The target is the methylated-DNA--protein-cysteine methyltransferase from Lachnospiraceae.

Target sequence: MAFATYETVLGTFRIDYEDDVAISLTKLKEAPSEFGIKTKFTDIVFAQLDEYFNGIRNRFEFKYELRGTQFQKKVWQVLCTIPYGETRTYKEIAKAIGNKNASQAVGLANSKNPLMIIVPCHRVIGSKGDLVGYAGGLSLKETLLKIEEISNI

Starting minibinder sequence: MRRYSASERRRLERRLARLQRRYGRARSARAKIRLLRQQIRVRRMLGRPNMFPLIMEIARLREAAQ

Predicted complex (target, then binder):
């Protein structure tokens, strides 16, 4: 397992990777003390993130791997089906995984998403349209949704 | 990727400059948002990738207009 860090228009991000496969992507709250190792693969990931932030890209085209419980992976896989510029409620995700009563468990799995932005947990909202919980903070979630709304043409 | 001739690119650049001047003179949020969207469209045609500030300004203007 290796990592790299990148400065972006939305802050400093850390990618954890194995070979040419992304394992986690997180926004750092503070400046990193260690920067890791950039590769051609990590440069590709962050070039695509830059395109996404600029409203040019709506799909990511690099390998990633979801690691977690069977339930977590079911939730994250359903998140990946939410089209760019659309949102779903936690209840809708629970129904899609075959357990309509699991909205709270879905919310917990959503908050533990290891690959923010890439796995679009920001596209899940409360039943009243409210923004609830996001690993990178509500400001980041709002920004991602605005990028998608304004750029979805 | 769409490619444009040198004369077409110059025409688009002149349009972008005009849109920027009109944006600077615009007084309403609605007019500003319309001009920003047109600038984004022209920047896409020119292959210019730095649109994030325009996107965020549209978002800001929408919130202020509510």
């Amino acid at each position: 397992m290796a990592f790299a860090t990148y400065e972006t228009v939305l802050g400093t991000f850390r990618i954890d990777y194995e070979d040419d496969v992304a394992i986690s992507l997180t926004k750092l709250k503070e400046a990193p003390s260690e920067f890791g190792i950039k590769t051609k693969f990590t440069d590709i990931v962050f070039a695509q993130l830059d395109e996404y932030f600029n409203g040019i890209r709506n799909r990511f085209e690099f390998k990633y791997e979801l690691r977690g419980t069977q339930f977590q992976k079911k939730v994250w896989q359903v998140l990946c089906t939410i089209p760019y510029g659309e949102t779903r409620t936690y209840k809708e995700i629970a129904k899609a995984i075959g357990n309509k009563n699991a909205s709270q468990a879905v919310g917990l799995a959503n908050s533990k998403n290891p690959l923010m932005i890439i796995v679009p947990c920001h596209r899940v909202i409360g039943s009243k349209g409210d923004l609830v919980g996001y690993a990178g903070g509500l400001s980041l979630k709002e920004t991602l949704l605005k990028i998608e709304e304004i750029s979805n043409i | 990727m769409r490619r444009y001739s040198a004369s077409e690119r110059r025409r688009l650049e002149r349009r972008l400059a005009r849109l920027q001047r009109r944006y600077g003179r615009a007084r309403s949020a609605r007019a500003k948002i319309r001009l920003l969207r047109q600038q984004i469209r022209v920047r896409r045609m020119l292959g210019r990738p730095n649109m994030f500030p325009l996107i965020m300004e549209i978002a800001r203007l929408r919130e202020a207009a509510q």

All structures and binding effects described here are inferred by computation, and none has been observed in an experiment.

The first variant carries P49L, which is predicted to be beneficial. Position 49 lies in the binder loop leading into helix 3, where proline only grazes the target's Asn54 and Ile56. Leucine rests against Ile56, and its backbone forms a hydrogen bond with Asn54. Proline has no amide hydrogen and restricts the backbone, so replacing it plausibly frees the loop to make that bond while adding a nonpolar contact. This variant becomes the reference, the design on which further mutations are made and against which they are judged.

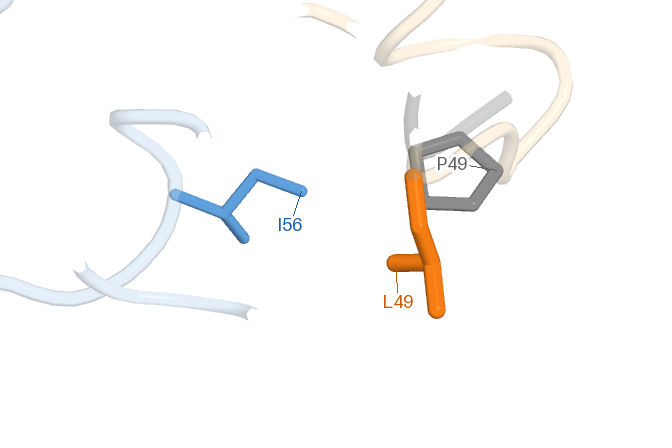
P49L beside target Ile56, with the old side chain in gray, the new one in orange and the target in blue, as in every close-up. In every panel, a dashed line is a polar contact in that particular model; the text follows the consensus of the predictions, so the two can differ.

Next come F52I, A59V and E63N together, and predicted affinity falls sharply. All three lie in binder helix 3. In the reference, Phe52 sits against the target's Val9, Leu10 and Ile147 and makes a backbone hydrogen bond to Asn54. Ala59 touches target Lys146, while Glu63 forms a salt bridge with that lysine, close to the like-charged Glu142. The variant cannot be placed reliably on the target, so its contacts are unknown. Losing the aromatic ring, crowding position 59 and removing the charge could each contribute, and the variant is discarded.

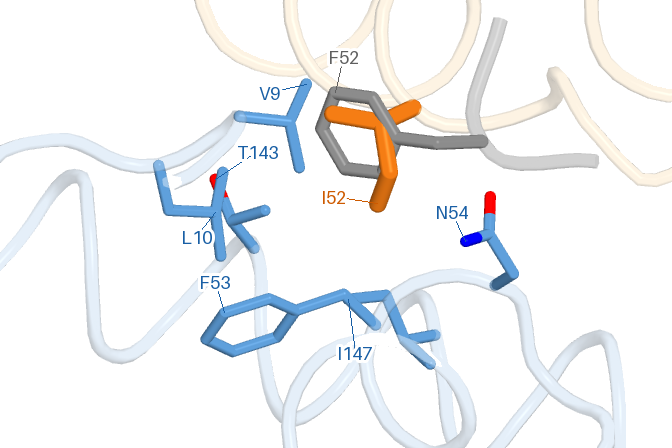
F52I with target Val9, Leu10, Phe53, Asn54, Thr143 and Ile147.

M51P gives a large predicted loss. Met51, at the start of binder helix 3, touches target Asn54 and hydrogen-bonds to it through the backbone. With proline here, no dependable binding mode emerges. A likely explanation is that proline removes the backbone NH and constrains the chain just where it meets Asn54. The reference keeps methionine.

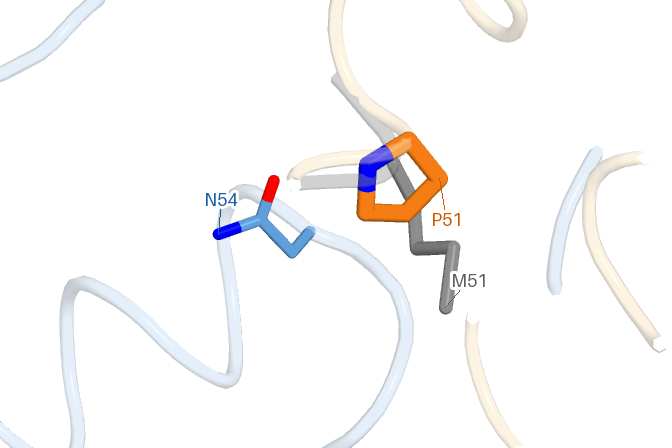
M51P next to target Asn54.

The combination of A29R, F52Q and R62L is predicted to be strongly deleterious. Ala29, in binder helix 2, has no persistent contact with the target. In helix 3, F52Q puts a polar amide where the ring met Val9, Leu10 and Ile147, and R62L removes the charge that paired with target Glu149. The modelled complex is too uncertain to inspect. Chemistry makes position 52 the leading suspect, but this variant cannot separate the three mutations, and none is kept.

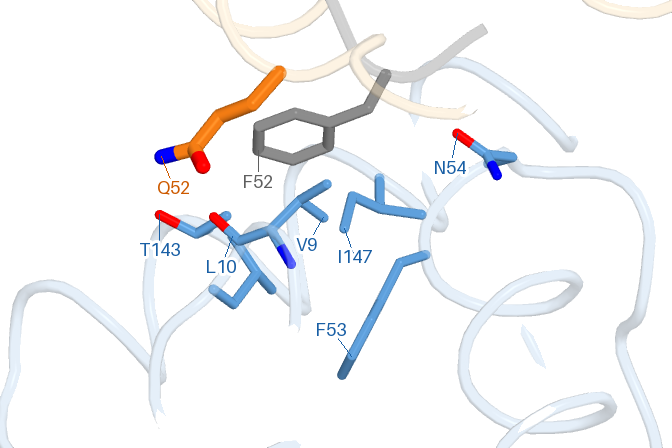
F52Q among target Val9, Leu10, Phe53, Asn54, Thr143 and Ile147.

With L49G, predicted affinity is lower. Glycine preserves the loop's backbone hydrogen bond to target Asn54 but gives up the contact with Ile56. This suggests that leucine offers more than relief from proline: its side chain covers nonpolar surface and may also steady a loop that glycine leaves flexible. Leu49 stays.

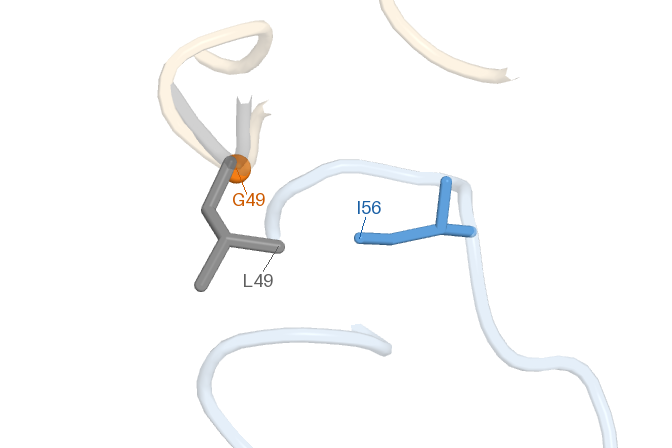
L49G near target Ile56.

I58M, in binder helix 3, brings a predicted loss. Both isoleucine and methionine lie against target Ile150. Elsewhere, binder Arg37 loses its hydrogen bond to the Ile150 backbone and leans on Ile153 instead. The longer, more flexible methionine may fit this spot less well and shift the neighboring contacts, so the reference is unchanged.

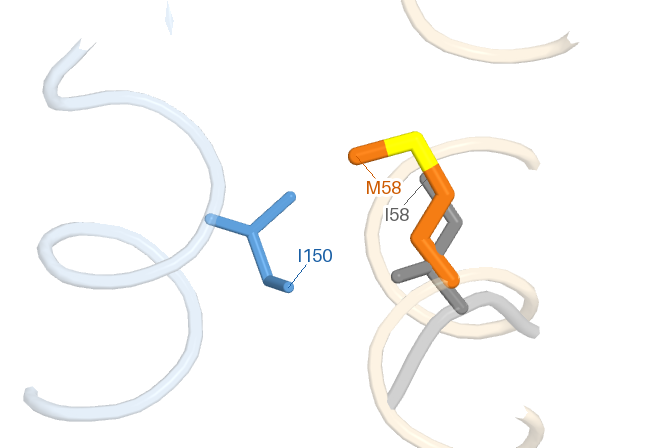
I58M against target Ile150.

When F52E, I55F and I58F are combined, predicted affinity drops steeply. These positions form a nonpolar stripe along binder helix 3: Phe52 meets the target's Val9, Leu10 and Ile147, Ile55 meets Asn54, Ile147 and Ile150, and Ile58 meets Ile150. The variant has no trustworthy placement and is set aside. A carboxylate is costly to bury among hydrocarbon side chains, and the two new rings may be too bulky, although the share of each mutation is unknown.

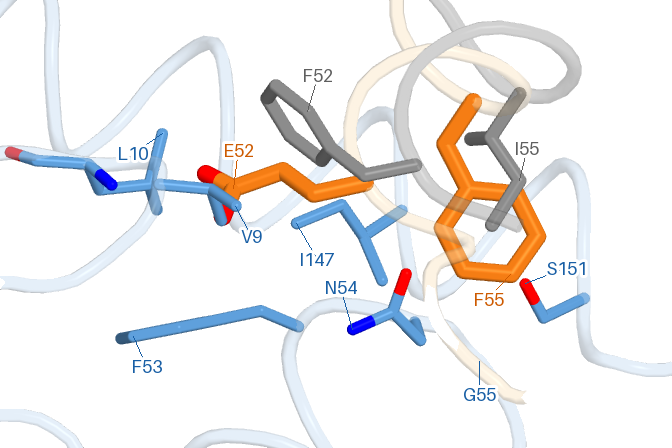
F52E and I55F, with the variant laid onto the earlier design's pose, near target Val9, Leu10, Asn54, Ile147 and Ser151.

R43L, R44K and M51G together yield a predicted gain. In binder helix 2, Arg43 had no lasting target contact, and Leu43 only brushes Ile56. Arg44 hydrogen-bonded to the backbone of target Gly55, whereas Lys44 lies along Gly55 and Ile56 and bonds to the Ser151 backbone. At the start of helix 3, Gly51 gives up methionine's packing against Asn54 but keeps the backbone hydrogen bond.

The neighbors adjust too. Binder Phe52 now also presses against Asn54, and Leu49 trades its Ile56 contact and its hydrogen bond to Asn54 for contact with target Glu51. The region may settle into a closer fit, but no single mutation can take the credit. Tolerance of glycine does suggest that the backbone matters more than the side chain at position 51, which agrees with the proline result. All three mutations enter the reference.

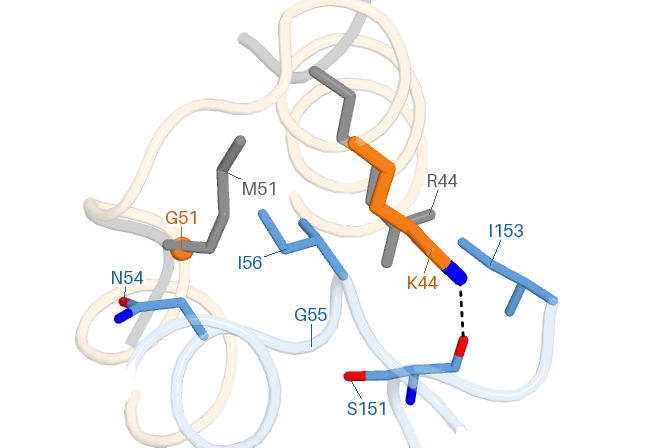
R44K and M51G with target Asn54, Gly55, Ile56, Ser151 and Ile153.

F52Q on its own causes a large fall in predicted affinity. In the current reference, binder Phe52 is surrounded by the target's Val9, Leu10, Asn54, Thr143 and Ile147, and with glutamine the complex can no longer be modelled with confidence. Glutamine could in principle make the same backbone hydrogen bond to Asn54, so the loss points to the side chain. A flexible polar amide is probably a poor substitute for a flat hydrophobic ring in this largely nonpolar patch. Phe52 is retained.

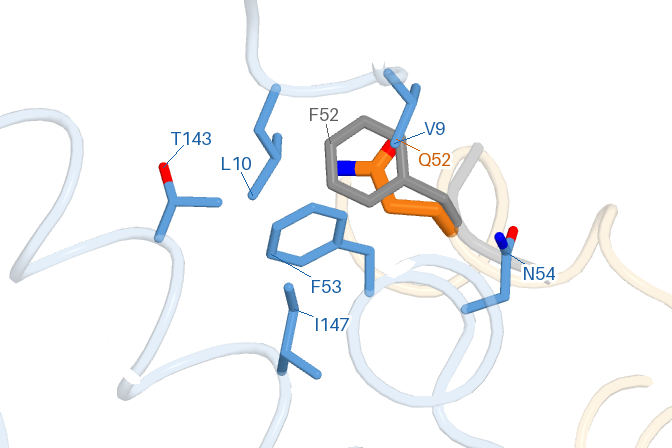
F52Q in the site formed by target Val9, Leu10, Phe53, Asn54, Thr143 and Ile147.

R37K, in binder helix 2, is predicted to be neutral. Arginine's hydrogen bond to the backbone of target Ile150 disappears, and lysine makes only glancing contact with Ile153. Binder Ile40 gains a contact with Ile153, while Lys44 loses its contact with Gly55. Either the hydrogen bond is worth little or the rearrangement offsets it. With no clear advantage, the mutation is not adopted.

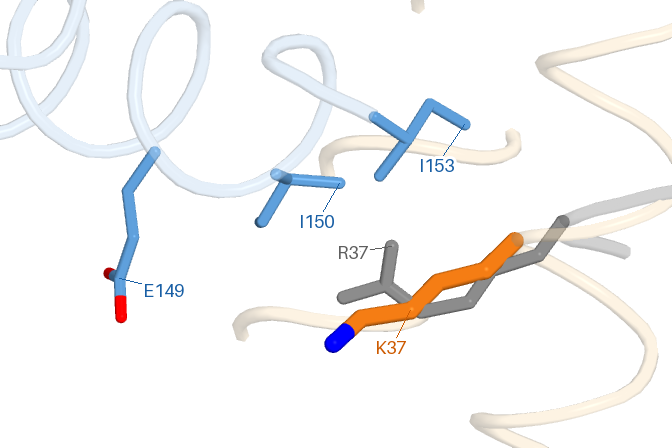
R37K near target Glu149, Ile150 and Ile153.

Predicted affinity is much lower for I55R. Ile55 sits in the middle of the binding face of helix 3, against the target's Asn54, Ile147 and Ile150. The arginine variant finds no convincing position on the target. A long, charged side chain would have to shed water to lie between those isoleucines, which probably explains why it cannot stand in for a compact hydrophobic one. The reference keeps Ile55.

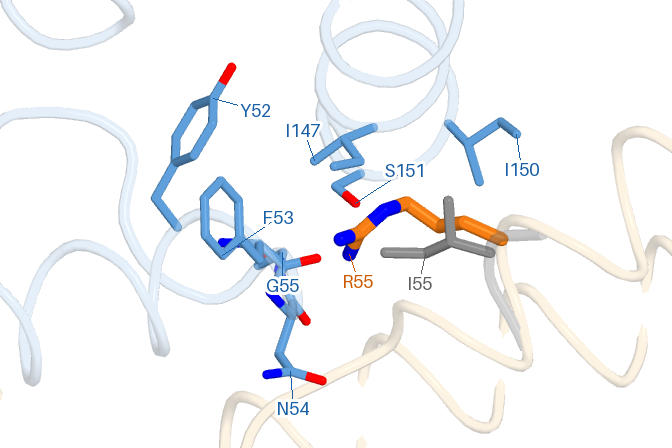
I55R, with the variant laid onto the earlier design's pose, among target residues including Asn54, Ile147, Ile150 and Ser151.

L49F is predicted to be strongly deleterious. In this reference, the binder's loop leucine lies against target Asp50, Glu51 and Asn54. Phenylalanine keeps the Glu51 contact, reaches Ile56 and restores the backbone hydrogen bond to Asn54, but it no longer nestles against Asp50 or Asn54. In helix 3, Phe52 loses touch with target Thr143, and Ile55 with Asn54. The larger ring may win its local contacts by displacing more valuable ones. Leucine remains, having now fared better than both smaller and larger residues.

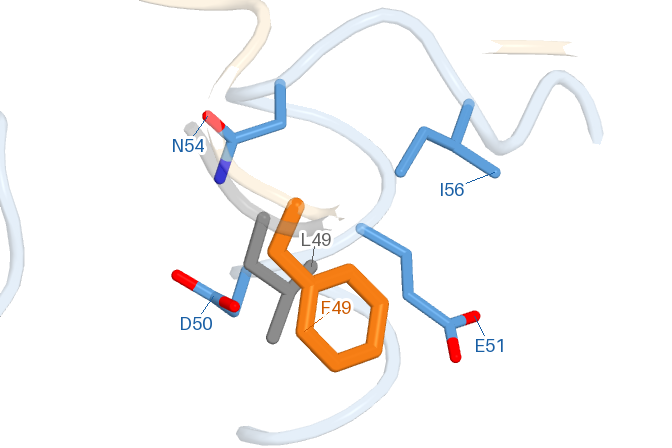
L49F with target Asp50, Glu51, Asn54 and Ile56.

A variant with R41Y, F52W and R62W shows a large predicted loss. Previously, Arg41 in binder helix 2 rested on target Ile153, Phe52 occupied the patch around Val9, Leu10 and Ile147, and Arg62 paired with Glu149. No reliable arrangement is found for the new complex. Tryptophan is aromatic but may be too large for the Phe52 site, an idea that remains uncertain because two other residues change with it. The variant is dropped.

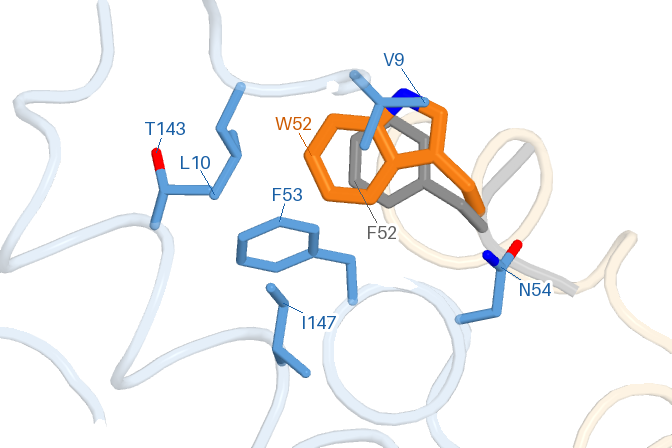
F52W with target Val9, Leu10, Phe53, Asn54, Thr143 and Ile147.

A59L lowers predicted affinity. Alanine in binder helix 3 touches target Lys146, and leucine reaches both Lys146 and Ile150. Binder Arg37 also gains a salt bridge with Glu149, and Lys44 a hydrogen bond to Asn58. Against these gains, Lys44 parts from target Gly55, Phe52 from Thr143 and Ile55 from Asn54. The last two losses also accompanied L49F, suggesting that added bulk again pushes helix 3 out of its preferred seat. New contacts need not improve a design, and Ala59 is kept.

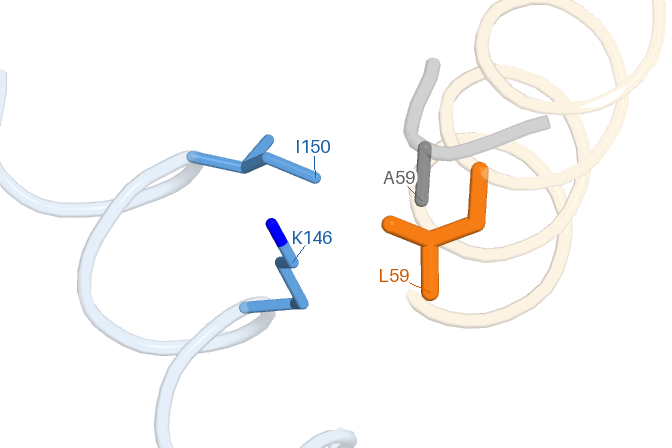
A59L beside target Lys146 and Ile150.

With I58V, predicted affinity rises. Valine is one carbon smaller than isoleucine and still contacts target Ile150, while binder Lys44 loses its Gly55 contact and its hydrogen bond to Ser151. The contacts alone do not explain the gain. Since the longer methionine was unfavorable here, a reasonable inference is that a short branched side chain lets helix 3 sit more comfortably against Ile150. This variant becomes the reference.

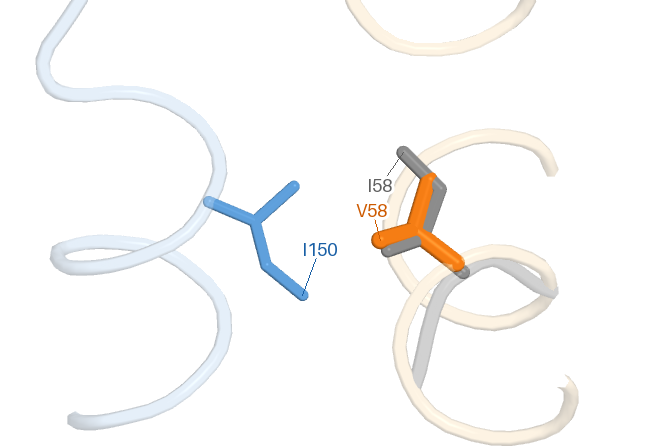
I58V against target Ile150.

V42I leaves predicted affinity essentially unchanged. Neither residue at this position in binder helix 2 makes sustained contact with the target. Binder Lys44 recovers its hydrogen bond to the Ser151 backbone without evident benefit, which suggests that this bond contributes little. The reference keeps Val42.

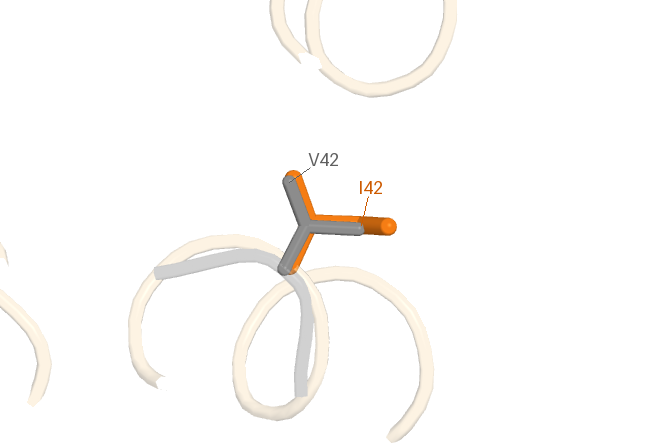
V42I, with no target residue close enough to be drawn.

Taken together, R11E, R37K and R62E are predicted to be neutral. Position 11, in binder helix 1, does not engage the target with either residue. Lys37 again exchanges the hydrogen bond to Ile150 for a light touch on Ile153. In helix 3, R62E replaces the salt bridge to target Glu149 with a pairing of like charges. Binder Glu63 also loses its bridge to Lys146, while Lys44 regains its bond to Ser151. Salt bridges at an interface edge compete with water and often contribute little, which may be the case here, although the mutations could mask one another. None is carried forward.

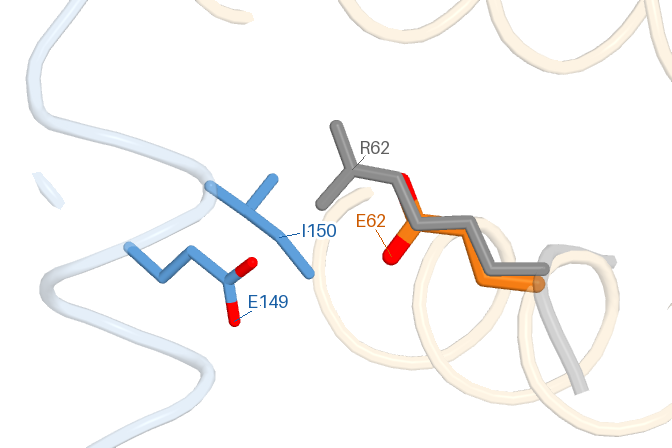
R62E near target Glu149 and Ile150.

R37K, M45K and N50R produce no appreciable change in predicted affinity. Lys37 skims target Ile150 and Ile153 in place of arginine's hydrogen bond. Position 45, in binder helix 2, stays clear of the target, and loop position 50 barely reaches Asn54 as either asparagine or arginine. Binder Phe52 adds a contact with target Phe53. These peripheral positions appear to tolerate the substitutions, and the reference stands.

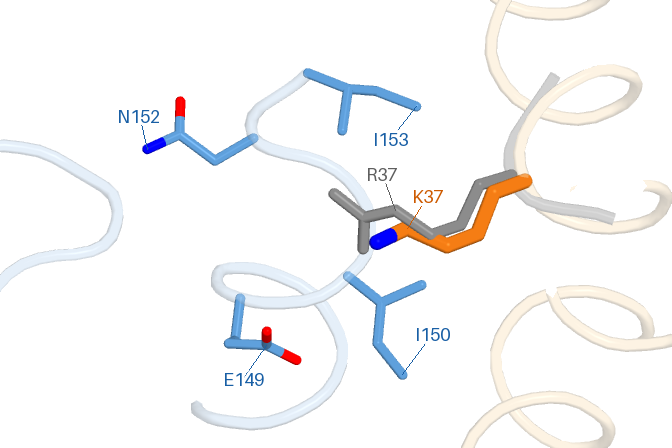
R37K with target Glu149, Ile150, Asn152 and Ile153.

For R3E, predicted affinity stays about the same. This position, in the binder's N-terminal loop, has no stable target contact before or after the mutation, so the charge reversal has little to act on. It is not adopted.

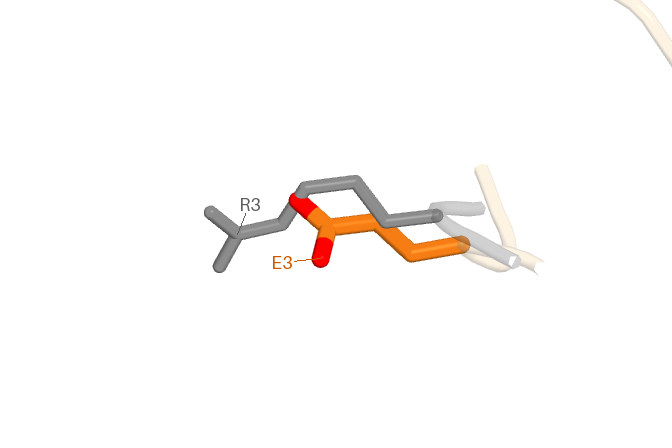
R3E, with no target residue near enough to appear.

The best design overall is therefore the reference established by I58V, which carries R43L, R44K, P49L, M51G and I58V. Its predicted affinity is far higher than that of the starting design, and its interface is modelled with confidence.

Final sequence: MRRYSASERRRLERRLARLQRRYGRARSARAKIRLLRQQIRVLKMLGRLNGFPLIMEVARLREAAQ

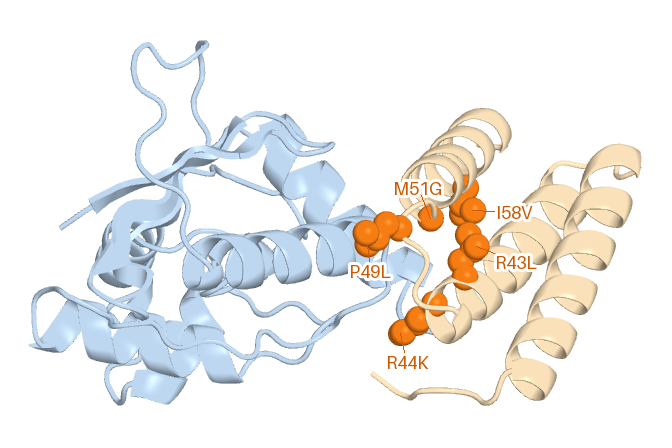
The whole final complex, with the target in pale blue, the binder in pale orange and the side chains that differ from the start as orange spheres.

For this target, the predictions favor a closely fitted nonpolar face on binder helix 3. Phenylalanine at position 52 meets the target's Val9, Leu10, Thr143 and Ile147, and isoleucine at 55 meets Asn54, Ile147 and Ile150. Smaller residues are preferred farther along, with valine at 58 against Ile150 and alanine at 59 against Lys146. Where the helix begins, the backbone at positions 51 and 52 should be free to hydrogen-bond to target Asn54, and glycine at 51 is compatible with this. The preceding loop does best with a medium-sized aliphatic residue, leucine, at 49.

Around this core, binder Met56 touches target Thr143, Met1 and Lys44 meet Ile56, and Ile40 and Arg41 meet Ile153, though their individual contributions are untested. The hydrogen bond from Arg37 and the salt bridges from Arg62 and Glu63 appear dispensable. The predictions argue against polar or charged replacements at 52 and 55, proline at 49 or 51, glycine at 49, and extra bulk at 49, 58 or 59, even when the larger side chain makes new contacts.